# A nanobody against TusB: reading the interface edit by edit

The target is the sulfurtransferase complex subunit TusB from Gammaproteobacteria; the sequence shown may be one domain of it.

Target sequence: MAVLHILSNPDAAASCLASMADGDALLILGDGAFALANLVPPERSGVIAQDALDRGIALSEGVDRLSYANFVEWVVAYRSSVSWT

Starting nanobody, numbered sequentially along the chain shown: DVQLQASGGGSVQAGGSLRLSCVASQNTDSFIDMGWYRQVPGSQRERVALIMLSFKSYAGSVEGRFTISRDNAKNSIYLQMNNLKPEDSAVYYCRAFLDGDYWGQGTQVTVSS

Co-folded model of the target and the binder:
């Protein structure tokens, strides 16, 4: 069963990545965007584009750029989610 | 048992268009997402386009030229490929994701200059 991991605390990034199983997705918002500098994005990764922009964080190819409406669509598409705050 | 059948590849001159089709053995709404990947010999497969509900994502190299779409009545997704370039030449694979990845057979796209 695939799980959507929602990361808003950059200090939780290592624990979040360690808990992800194959097929899980990572969705980054808020201050979680600071974690992007120091992680290798999983295959299924997205970040709220406005949150990264507001923090001056450049977005690489491997991370989808999302609006908050897109965030809702990802939550609907996955059956389960876990928040890392 | 998920089966995906991709078609629509071929040879075209640069600037031309092709439309790829992928028919799934079950309703496309049953997957978390579907998409198109491509691979040239000696390289890793790269994601070209993804569709998840109404969310669509594209590789930067194809954005503005390629469009992914879904027709649930036909259990199908499509890739409309416009303004094709020689660097778009590759084998294109359809992918569906639920509990794991399901891959179709590749369809060759060749763009001549």
């Amino acid at each position: 069963m695939a799980v959507l991991h929602i990361l808003s605390n950059p200090d939780a990034a290592a624990s979040c990545l360690a808990s992800m199983a194959d097929g899980d997705a990572l969705l980054i918002l808020g201050d979680g965007a600071f974690a992007l500098a120091n992680l290798v994005p999983p295959e299924r990764s997205g970040v709220i584009a406005q949150d990264a922009l507001d923090r001056g964080i450049a977005l690489s190819e491997g991370v989808d750029r999302l609006s908050y409406a897109n965030f809702v669509e990802w939550v609907v598409a996955y059956r389960s989610s876990v928040s890392w705050t | 048992d998920v089966q995906l059948q991709a078609s629509g590849g071929g040879s075209v001159q640069a600037g031309g268009s092709l439309r790829l089709s992928c028919v799934a053995s079950q309703n496309t709404d049953s997957f978390i997402d579907m998409g198109w990947y491509r691979q040239v010999p000696g390289s890793q497969r790269e994601r070209v386009a993804l569709i998840m509900l109404s969310f669509k994502s594209y590789a930067g190299s194809v954005e503005g030229r390629f469009t992914i779409s879904r027709d649930n009545a036909k259990n199908s997704i499509y890739l409309q490929m416009n303004n094709l370039k020689p660097e778009d030449s590759a084998v294109y694979y359809c992918r569906a994701f639920l509990d794991g990845d399901y891959w179709g057979q590749g369809t060759q796209v060749t763009v001549s200059s």

Every structure and outcome described here is a computed prediction, and none has been measured in a laboratory.

## CDR2 and CDR3, across helix and loops

What happens if Met52, in the binder's CDR2, becomes arginine (M52R)?

The variant is less likely to bind, by the model, so the starting design remains the running best. Met52 packs against the target's Trp74, Ala77 and Tyr78. The edit puts a positive charge in place of a neutral, greasy side chain, but the model finds no reliable placement for the variant, so the cause stays open.

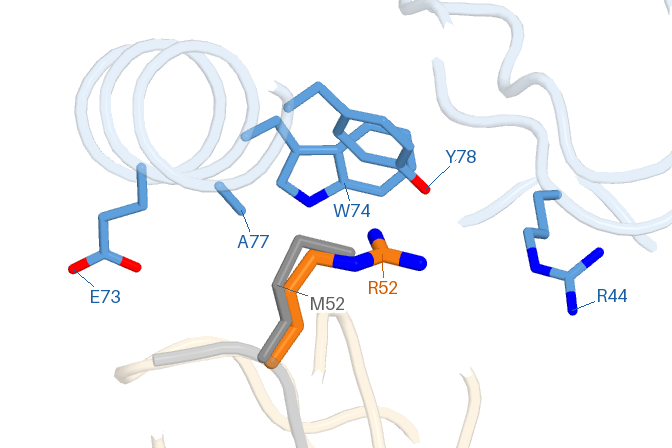
Close-up of M52R, with the old side chain gray, the new one orange and target residues Arg44, Glu73, Trp74, Ala77 and Tyr78 blue. Each close-up shows one of several predicted models, with close polar atoms joined by dashes; the text counts only contacts that most of the models share.

What if one CDR2 position and two neighbors in CDR3 change together, as S57D/F97G/L98S?

This combination is predicted to be severely damaging, and the running best stands. In that design, Ser57 hydrogen-bonds to the target's Asp64, Phe97 packs on Ala2 and Gly23, and Leu98 only grazes Ala2. The variant has no dependable pose to compare. Asp57 would bring a negative charge toward negative Asp64, while the CDR3 edits remove hydrophobic bulk; any of these might contribute, and the trial cannot separate them.

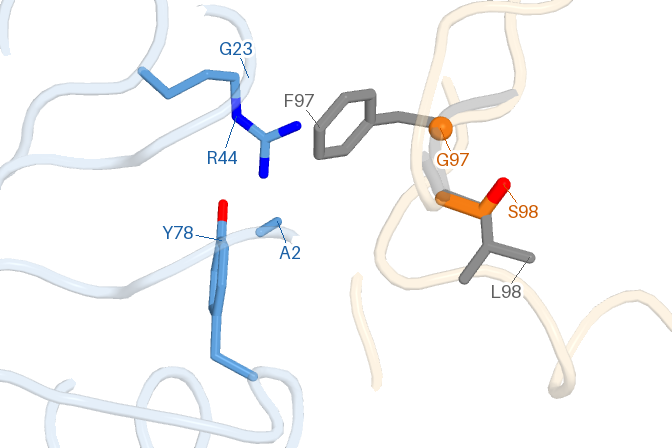
Close-up of F97G and L98S, laid onto the earlier design's pose, with target residues Ala2, Gly23, Arg44 and Tyr78.

How does CDR3 position 97 respond to a smaller change, phenylalanine to tyrosine (F97Y)?

The edit is expected to reduce affinity, and the running best is unchanged. Tyr97 still packs on the target's Gly23 but loses Ala2. The ring is kept and a polar hydroxyl added, which perhaps suits this largely nonpolar contact less well.

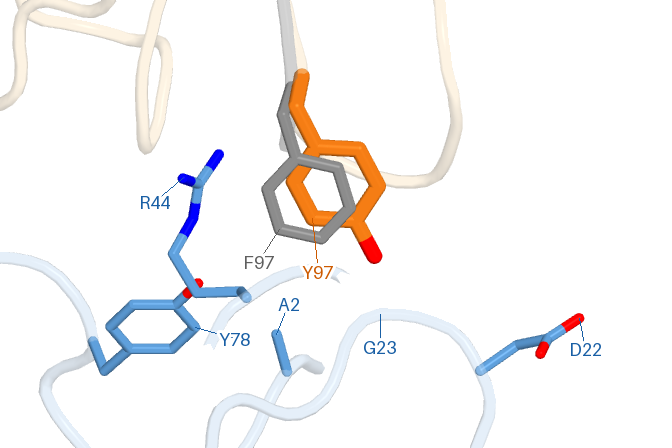
Close-up of F97Y, with target residues Ala2, Asp22, Gly23, Arg44 and Tyr78.

Can histidine at CDR2 position 57 and tyrosine at CDR3 position 99 work together (S57H/D99Y)?

The pair is predicted to destabilize the complex, so neither edit is carried forward. His57 keeps the hydrogen bond to the target's Asp64, and Tyr99 packs on Ala2, where Asp99 had merely brushed Met1. Elsewhere, though, Met52 loses Ala77, Leu53 loses Val76 and Phe55 loses Trp74. The new aromatic contact may not repay that lost hydrophobic packing.

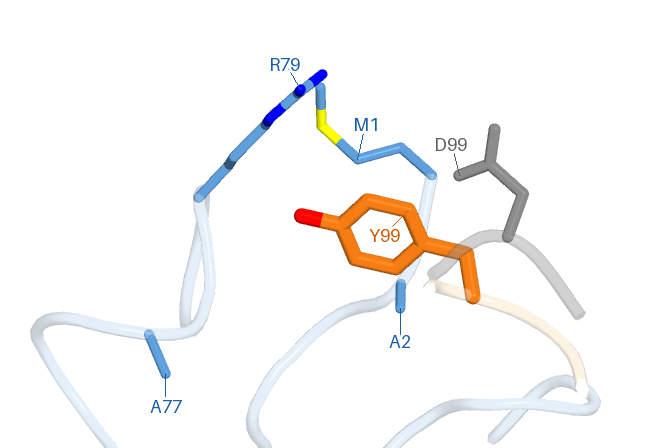
Close-up of D99Y, with target residues Met1, Ala2, Ala77 and Arg79.

What if arginine at position 52 is paired with tyrosine at position 55, both in CDR2 (M52R/F55Y)?

The double variant is less likely to bind, by the model, and the starting design is still the running best. Arg52 forms a salt bridge with the target's Asp64 and packs on Arg44 and Trp74, but its charge also lies close to that of Arg44. Tyr55 keeps Asp64 and Leu66 and hydrogen-bonds to the backbone of Arg65, yet it gives up Asn70, Trp74 and a backbone hydrogen bond to Glu73.

Nearby, Leu53 trades Val76 for Trp74, Ser54 gains a backbone hydrogen bond to Glu73, and Arg95 gains a salt bridge with Glu43, while Ser57 loses its bond to Asp64. The contacts are mixed and do not settle which edit costs more.

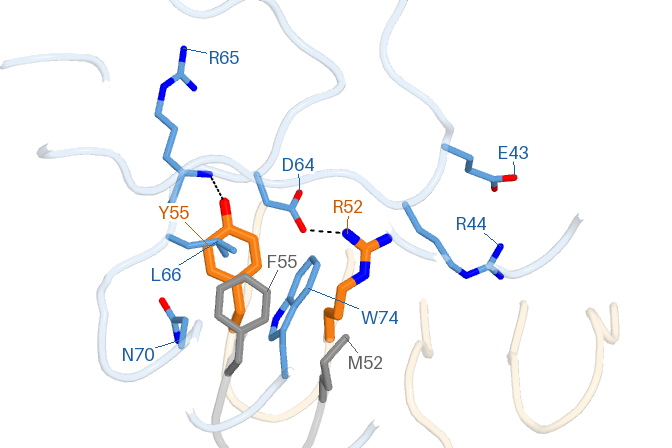
Close-up of M52R and F55Y, with target residues Glu43, Arg44, Asp64, Arg65, Leu66, Asn70 and Trp74.

## CDR2 and CDR1, along the helix

What does lysine do in place of Leu53 in CDR2 (L53K)?

This edit is expected to enhance affinity, and the variant becomes the running best. Leu53 packs on the target's Glu73, Val76 and Ala77; Lys53 gives up that packing and makes a backbone hydrogen bond to Glu73. Ser54 gains one too, while Met52 loses Ala77. A positive side chain near negative Glu73 is plausibly favorable, although no salt bridge appears in the model.

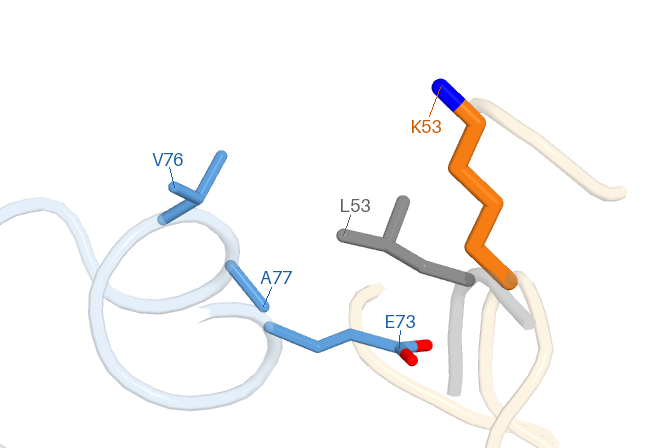
Close-up of L53K, with target residues Glu73, Val76 and Ala77.

With Lys53 in place, what follows from trimming Ile32 in CDR1 and charging position 55 in CDR2 (I32V/F55R)?

The variant is far less likely to bind, by the model, and the Lys53 design stays in front. There, Ile32 packs on the target's Tyr78, and Phe55 packs on Asp64, Leu66, Asn70 and Trp74 besides its backbone hydrogen bond to Glu73. No trustworthy pose exists for the variant. Swapping an aromatic ring for a charge beside Leu66 and Trp74 looks costly, but Ile32 changed as well, so the blame cannot be assigned.

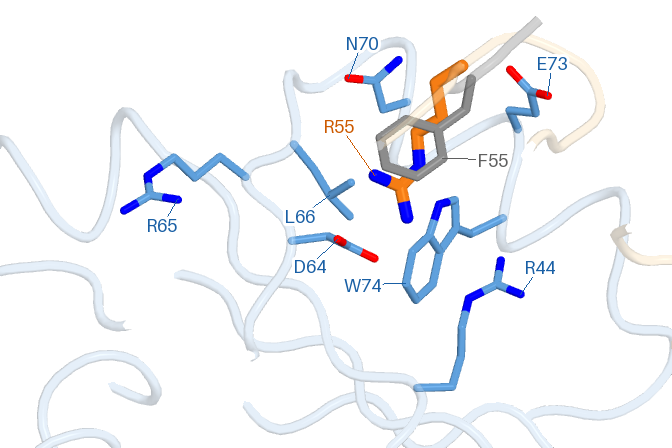
Close-up of F55R, laid onto the earlier design's pose, with target residues Arg44, Asp64, Arg65, Leu66, Asn70, Glu73 and Trp74.

Could longer polar side chains replace two CDR2 serines (S54R/S57Q)?

Together they are predicted to destabilize the complex strongly, and the running best holds. Ser54 bonds to the target's Glu73 through both backbone and side chain; Arg54 retains only the backbone bond. Gln57 packs on Asp64 but no longer hydrogen-bonds to it, and framework Tyr37 loses its bond to Glu43. Fewer polar contacts may explain part of the large drop.

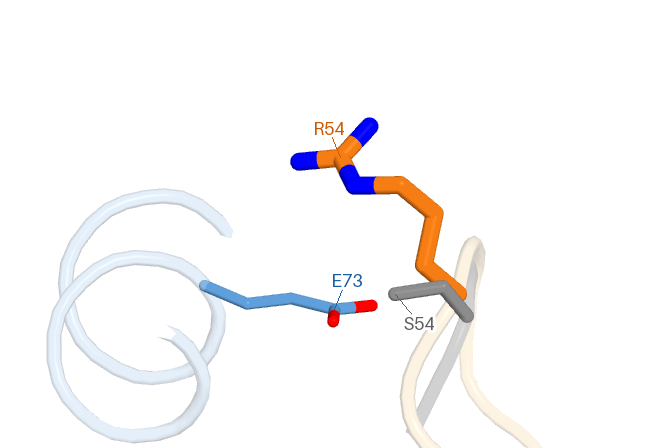
Close-up of S54R, with target residue Glu73.

What if CDR1, CDR2 and CDR3 each take one modest edit (I32L/S57G/D99S)?

The result is predicted to be highly damaging, and the running best does not move. Leu32 keeps the target's Tyr78 and adds Ala77. Ser99 has no lasting contact, where Asp99 had only skimmed Met1. Gly57, with no side chain to offer, loses the hydrogen bond to Asp64. That loss is the clearest one visible, though the three edits were never separated.

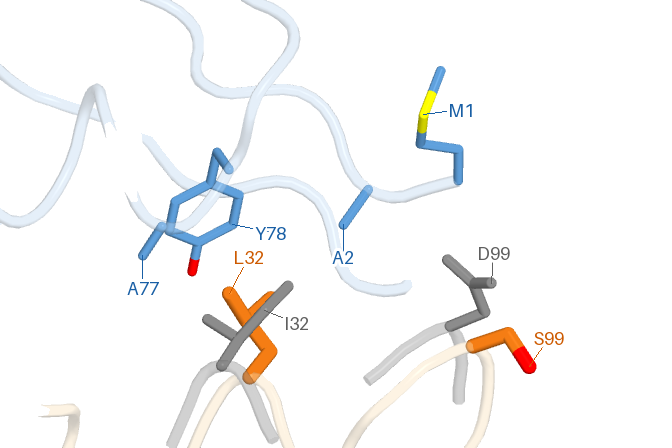
Close-up of I32L and D99S, with target residues Met1, Ala2, Ala77 and Tyr78.

Does more aromatic surface in CDR2 help, with tryptophan at position 50 and tyrosine at 55 (L50W/F55Y)?

The pair is expected to reduce affinity, so the Lys53 design continues. Leu50 has no steady contact, whereas Trp50 packs on the target's Arg44 and Trp74. Tyr55 hydrogen-bonds to Asp64 and keeps Phe55's packing, adding Glu73, but loses the backbone bond to Glu73; so does Lys53. Arg47 gains a hydrogen bond to the backbone of Glu43, and Met52 picks up Ala77 and Tyr78. On balance contacts are gained, so they do not explain the result.

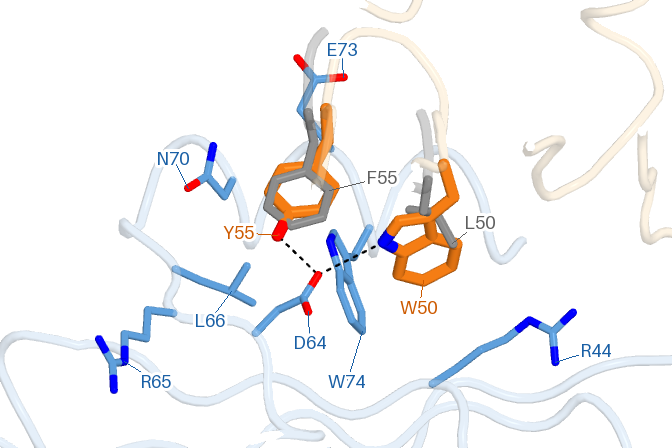
Close-up of L50W and F55Y, with target residues Arg44, Asp64, Arg65, Leu66, Asn70, Glu73 and Trp74.

## CDR3, CDR2 and CDR1, around Arg44 and Glu73

What happens when CDR3 takes leucine at position 97 and arginine at position 100 (F97L/G100R)?

The double variant is more likely to bind, by the model, and both edits are carried forward. Phe97 packs on the target's Ala2 and Gly23; Leu97 packs on Arg44 and Tyr78 instead. Position 100 has no steady contact before or after. Ile32 also gains Ala77, and Tyr37 packs on Glu43. Leucine's hydrophobic contact with Tyr78 may help, but the edits were not tested apart.

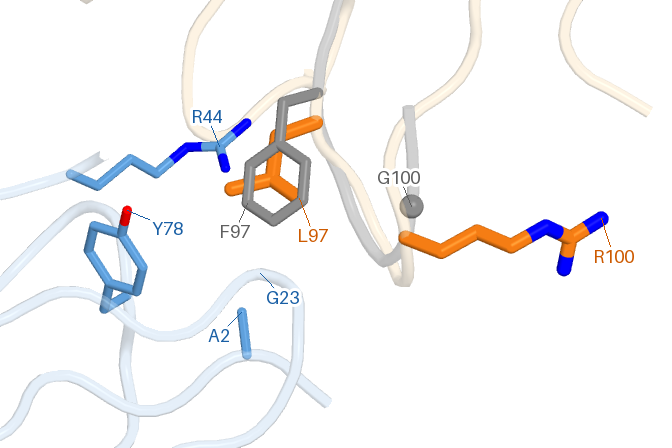
Close-up of F97L and G100R, with target residues Ala2, Gly23, Arg44 and Tyr78.

From this design, what do serine at CDR1 position 29 and arginines at CDR2 positions 52 and 53 do (D29S/M52R/K53R)?

The trio is predicted to be advantageous and becomes the running best. Arg53 forms a salt bridge with the target's Glu73 and packs on Glu73, Val76 and Ala77, where Lys53 had only a backbone hydrogen bond. Arg52 packs on Trp74, Ala77 and Tyr78, against Trp74 alone for Met52, despite sitting near Arg44's like charge.

Position 29 touches nothing steadily either way, and Ser54 and Phe55 lose backbone bonds to Glu73. The opposite charges of Arg53 and Glu73 offer a likely reason, but credit belongs to the set.

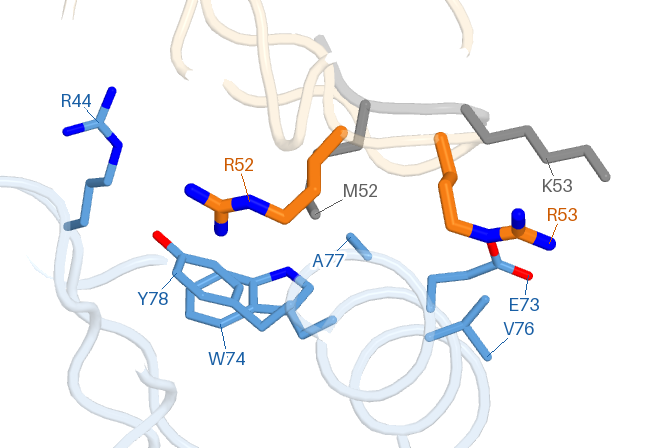
Close-up of M52R and K53R, with target residues Arg44, Glu73, Trp74, Val76, Ala77 and Tyr78.

How much hangs on the charge of Asp33 in CDR1 (D33N)?

The edit is predicted to be severely damaging, and the running best is retained. Asp33 forms a salt bridge with the target's Arg44. Asparagine is similar in size but neutral, so it cannot make that salt bridge, which probably accounts for much of the loss. The model gives no firm pose for the variant.

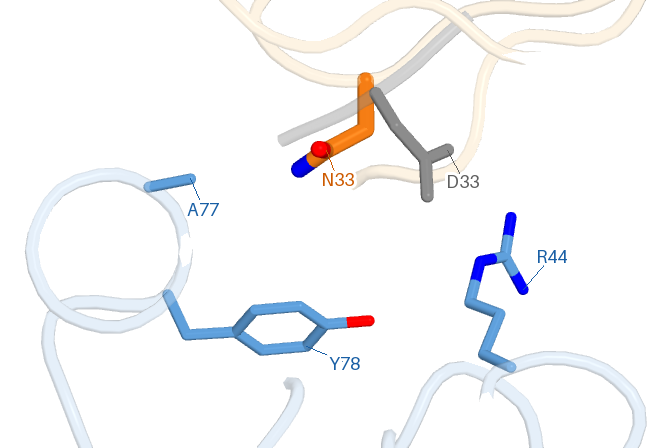
Close-up of D33N, laid onto the earlier design's pose, with target residues Arg44, Ala77 and Tyr78.

Can tryptophan stand in for Arg95 in CDR3 (R95W)?

The variant is far less likely to bind, by the model, and is set aside. Arg95 forms a salt bridge with the target's Glu43, though it also lies near like-charged Arg44. Tryptophan removes the awkward pairing and the useful one alike; losing the latter is the probable cost, but no settled pose is available to confirm it.

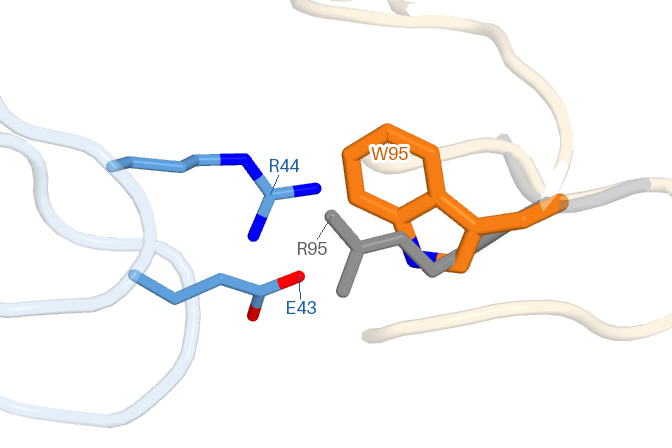
Close-up of R95W, laid onto the earlier design's pose, with target residues Glu43 and Arg44.

What does glutamate bring at CDR2 position 54 (S54E)?

It is expected to enhance affinity, and Glu54 joins the running best. Ser54 hardly meets the target's Glu73 in this design, while Glu54 packs on it and makes a backbone hydrogen bond to it. Two negative side chains side by side would not be expected to help, so the benefit may rest on that backbone bond.

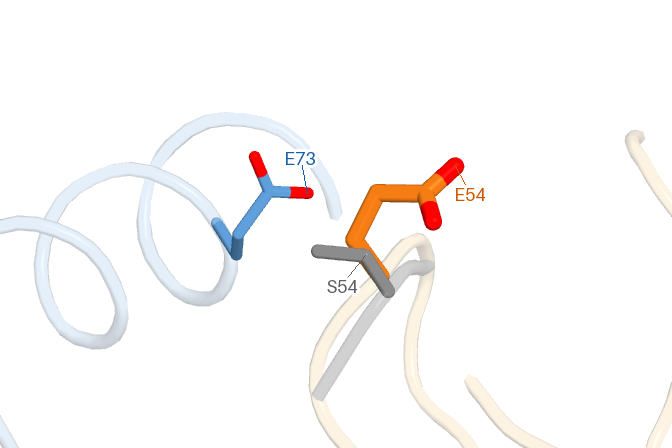
Close-up of S54E, with target residue Glu73.

What if three successive CDR2 residues become uncharged and nonaromatic (R53M/E54T/F55I)?

The triple variant is predicted to destabilize the complex strongly, and the Glu54 design remains the running best. Met53 keeps the target's Glu73 and Ala77 but loses Val76 and the salt bridge. Thr54 packs on Glu73 and exchanges the backbone hydrogen bond for one from its side chain. Ile55 keeps Asn70 and Trp74 but loses Asp64 and Leu66.

Around them, Arg52 gains a salt bridge with Asp64 as Arg47 loses its own; Arg47 bonds instead to the backbone of Glu43, and Asp33 packs on Arg44. Ile32 and Arg52 both lose Ala77. Lost charge pairing and aromatic packing are plausible causes, not separable here.

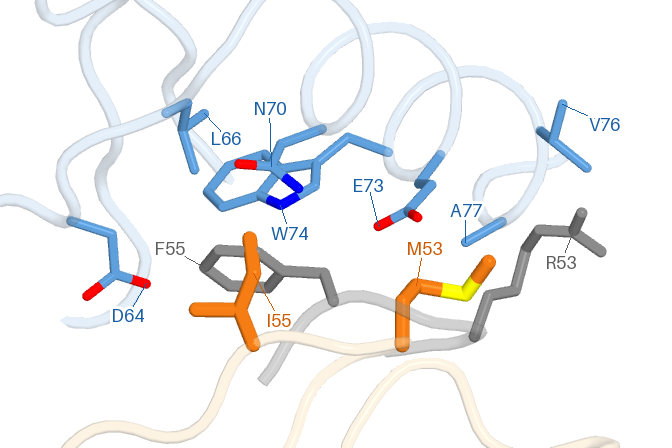
Close-up of R53M and F55I, with target residues Asp64, Leu66, Asn70, Glu73, Trp74, Val76 and Ala77.

## The complete interface

The overall best is therefore the Glu54 design, which differs from the start by D29S/M52R/L53R/S54E/F97L/G100R and is far more likely to bind than the start, by the model.

Final design: DVQLQASGGGSVQAGGSLRLSCVASQNTSSFIDMGWYRQVPGSQRERVALIRREFKSYAGSVEGRFTISRDNAKNSIYLQMNNLKPEDSAVYYCRALLDRDYWGQGTQVTVSS

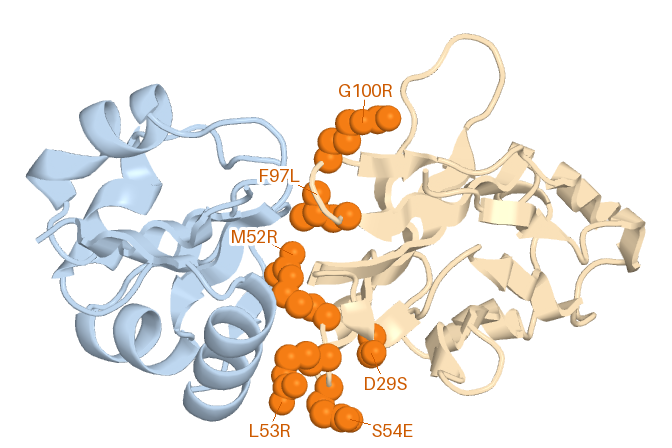
The whole final complex, with the target pale blue, the binder pale orange and the side chains that differ from the start as orange spheres.

## What this target wants from a binder

The predictions favor matching the target's charges. An acid at binder position 33 faces Arg44, and a positive residue at 95 faces Glu43; the single edits that remove these charges are both strongly damaging. Position 53 favors a positive side chain near Glu73: lysine helps alone, and arginine arrives within a favorable set.

Position 55 appears to want phenylalanine against Leu66, Asn70 and Trp74. Tyrosine, arginine and isoleucine all appear in losing variants, though always in company. Position 97 favors a hydrophobic side chain: leucine belongs to a winning pair, while tyrosine alone does worse. Ile32 and Ser57 are also best kept on present evidence, since every variant that changes them loses, but neither was tested alone.

Context matters at position 52. Arginine loses there in the starting design, yet belongs to a winning set once Lys53 and Leu97 are in place and position 53 becomes arginine. At position 54, glutamate is favored in the later design, a reminder that charge alone does not predict everything.

What to avoid, then, is neutralizing Asp33 or Arg95, giving up the aromatic ring at 55, or assuming that more contacts must mean tighter predicted binding.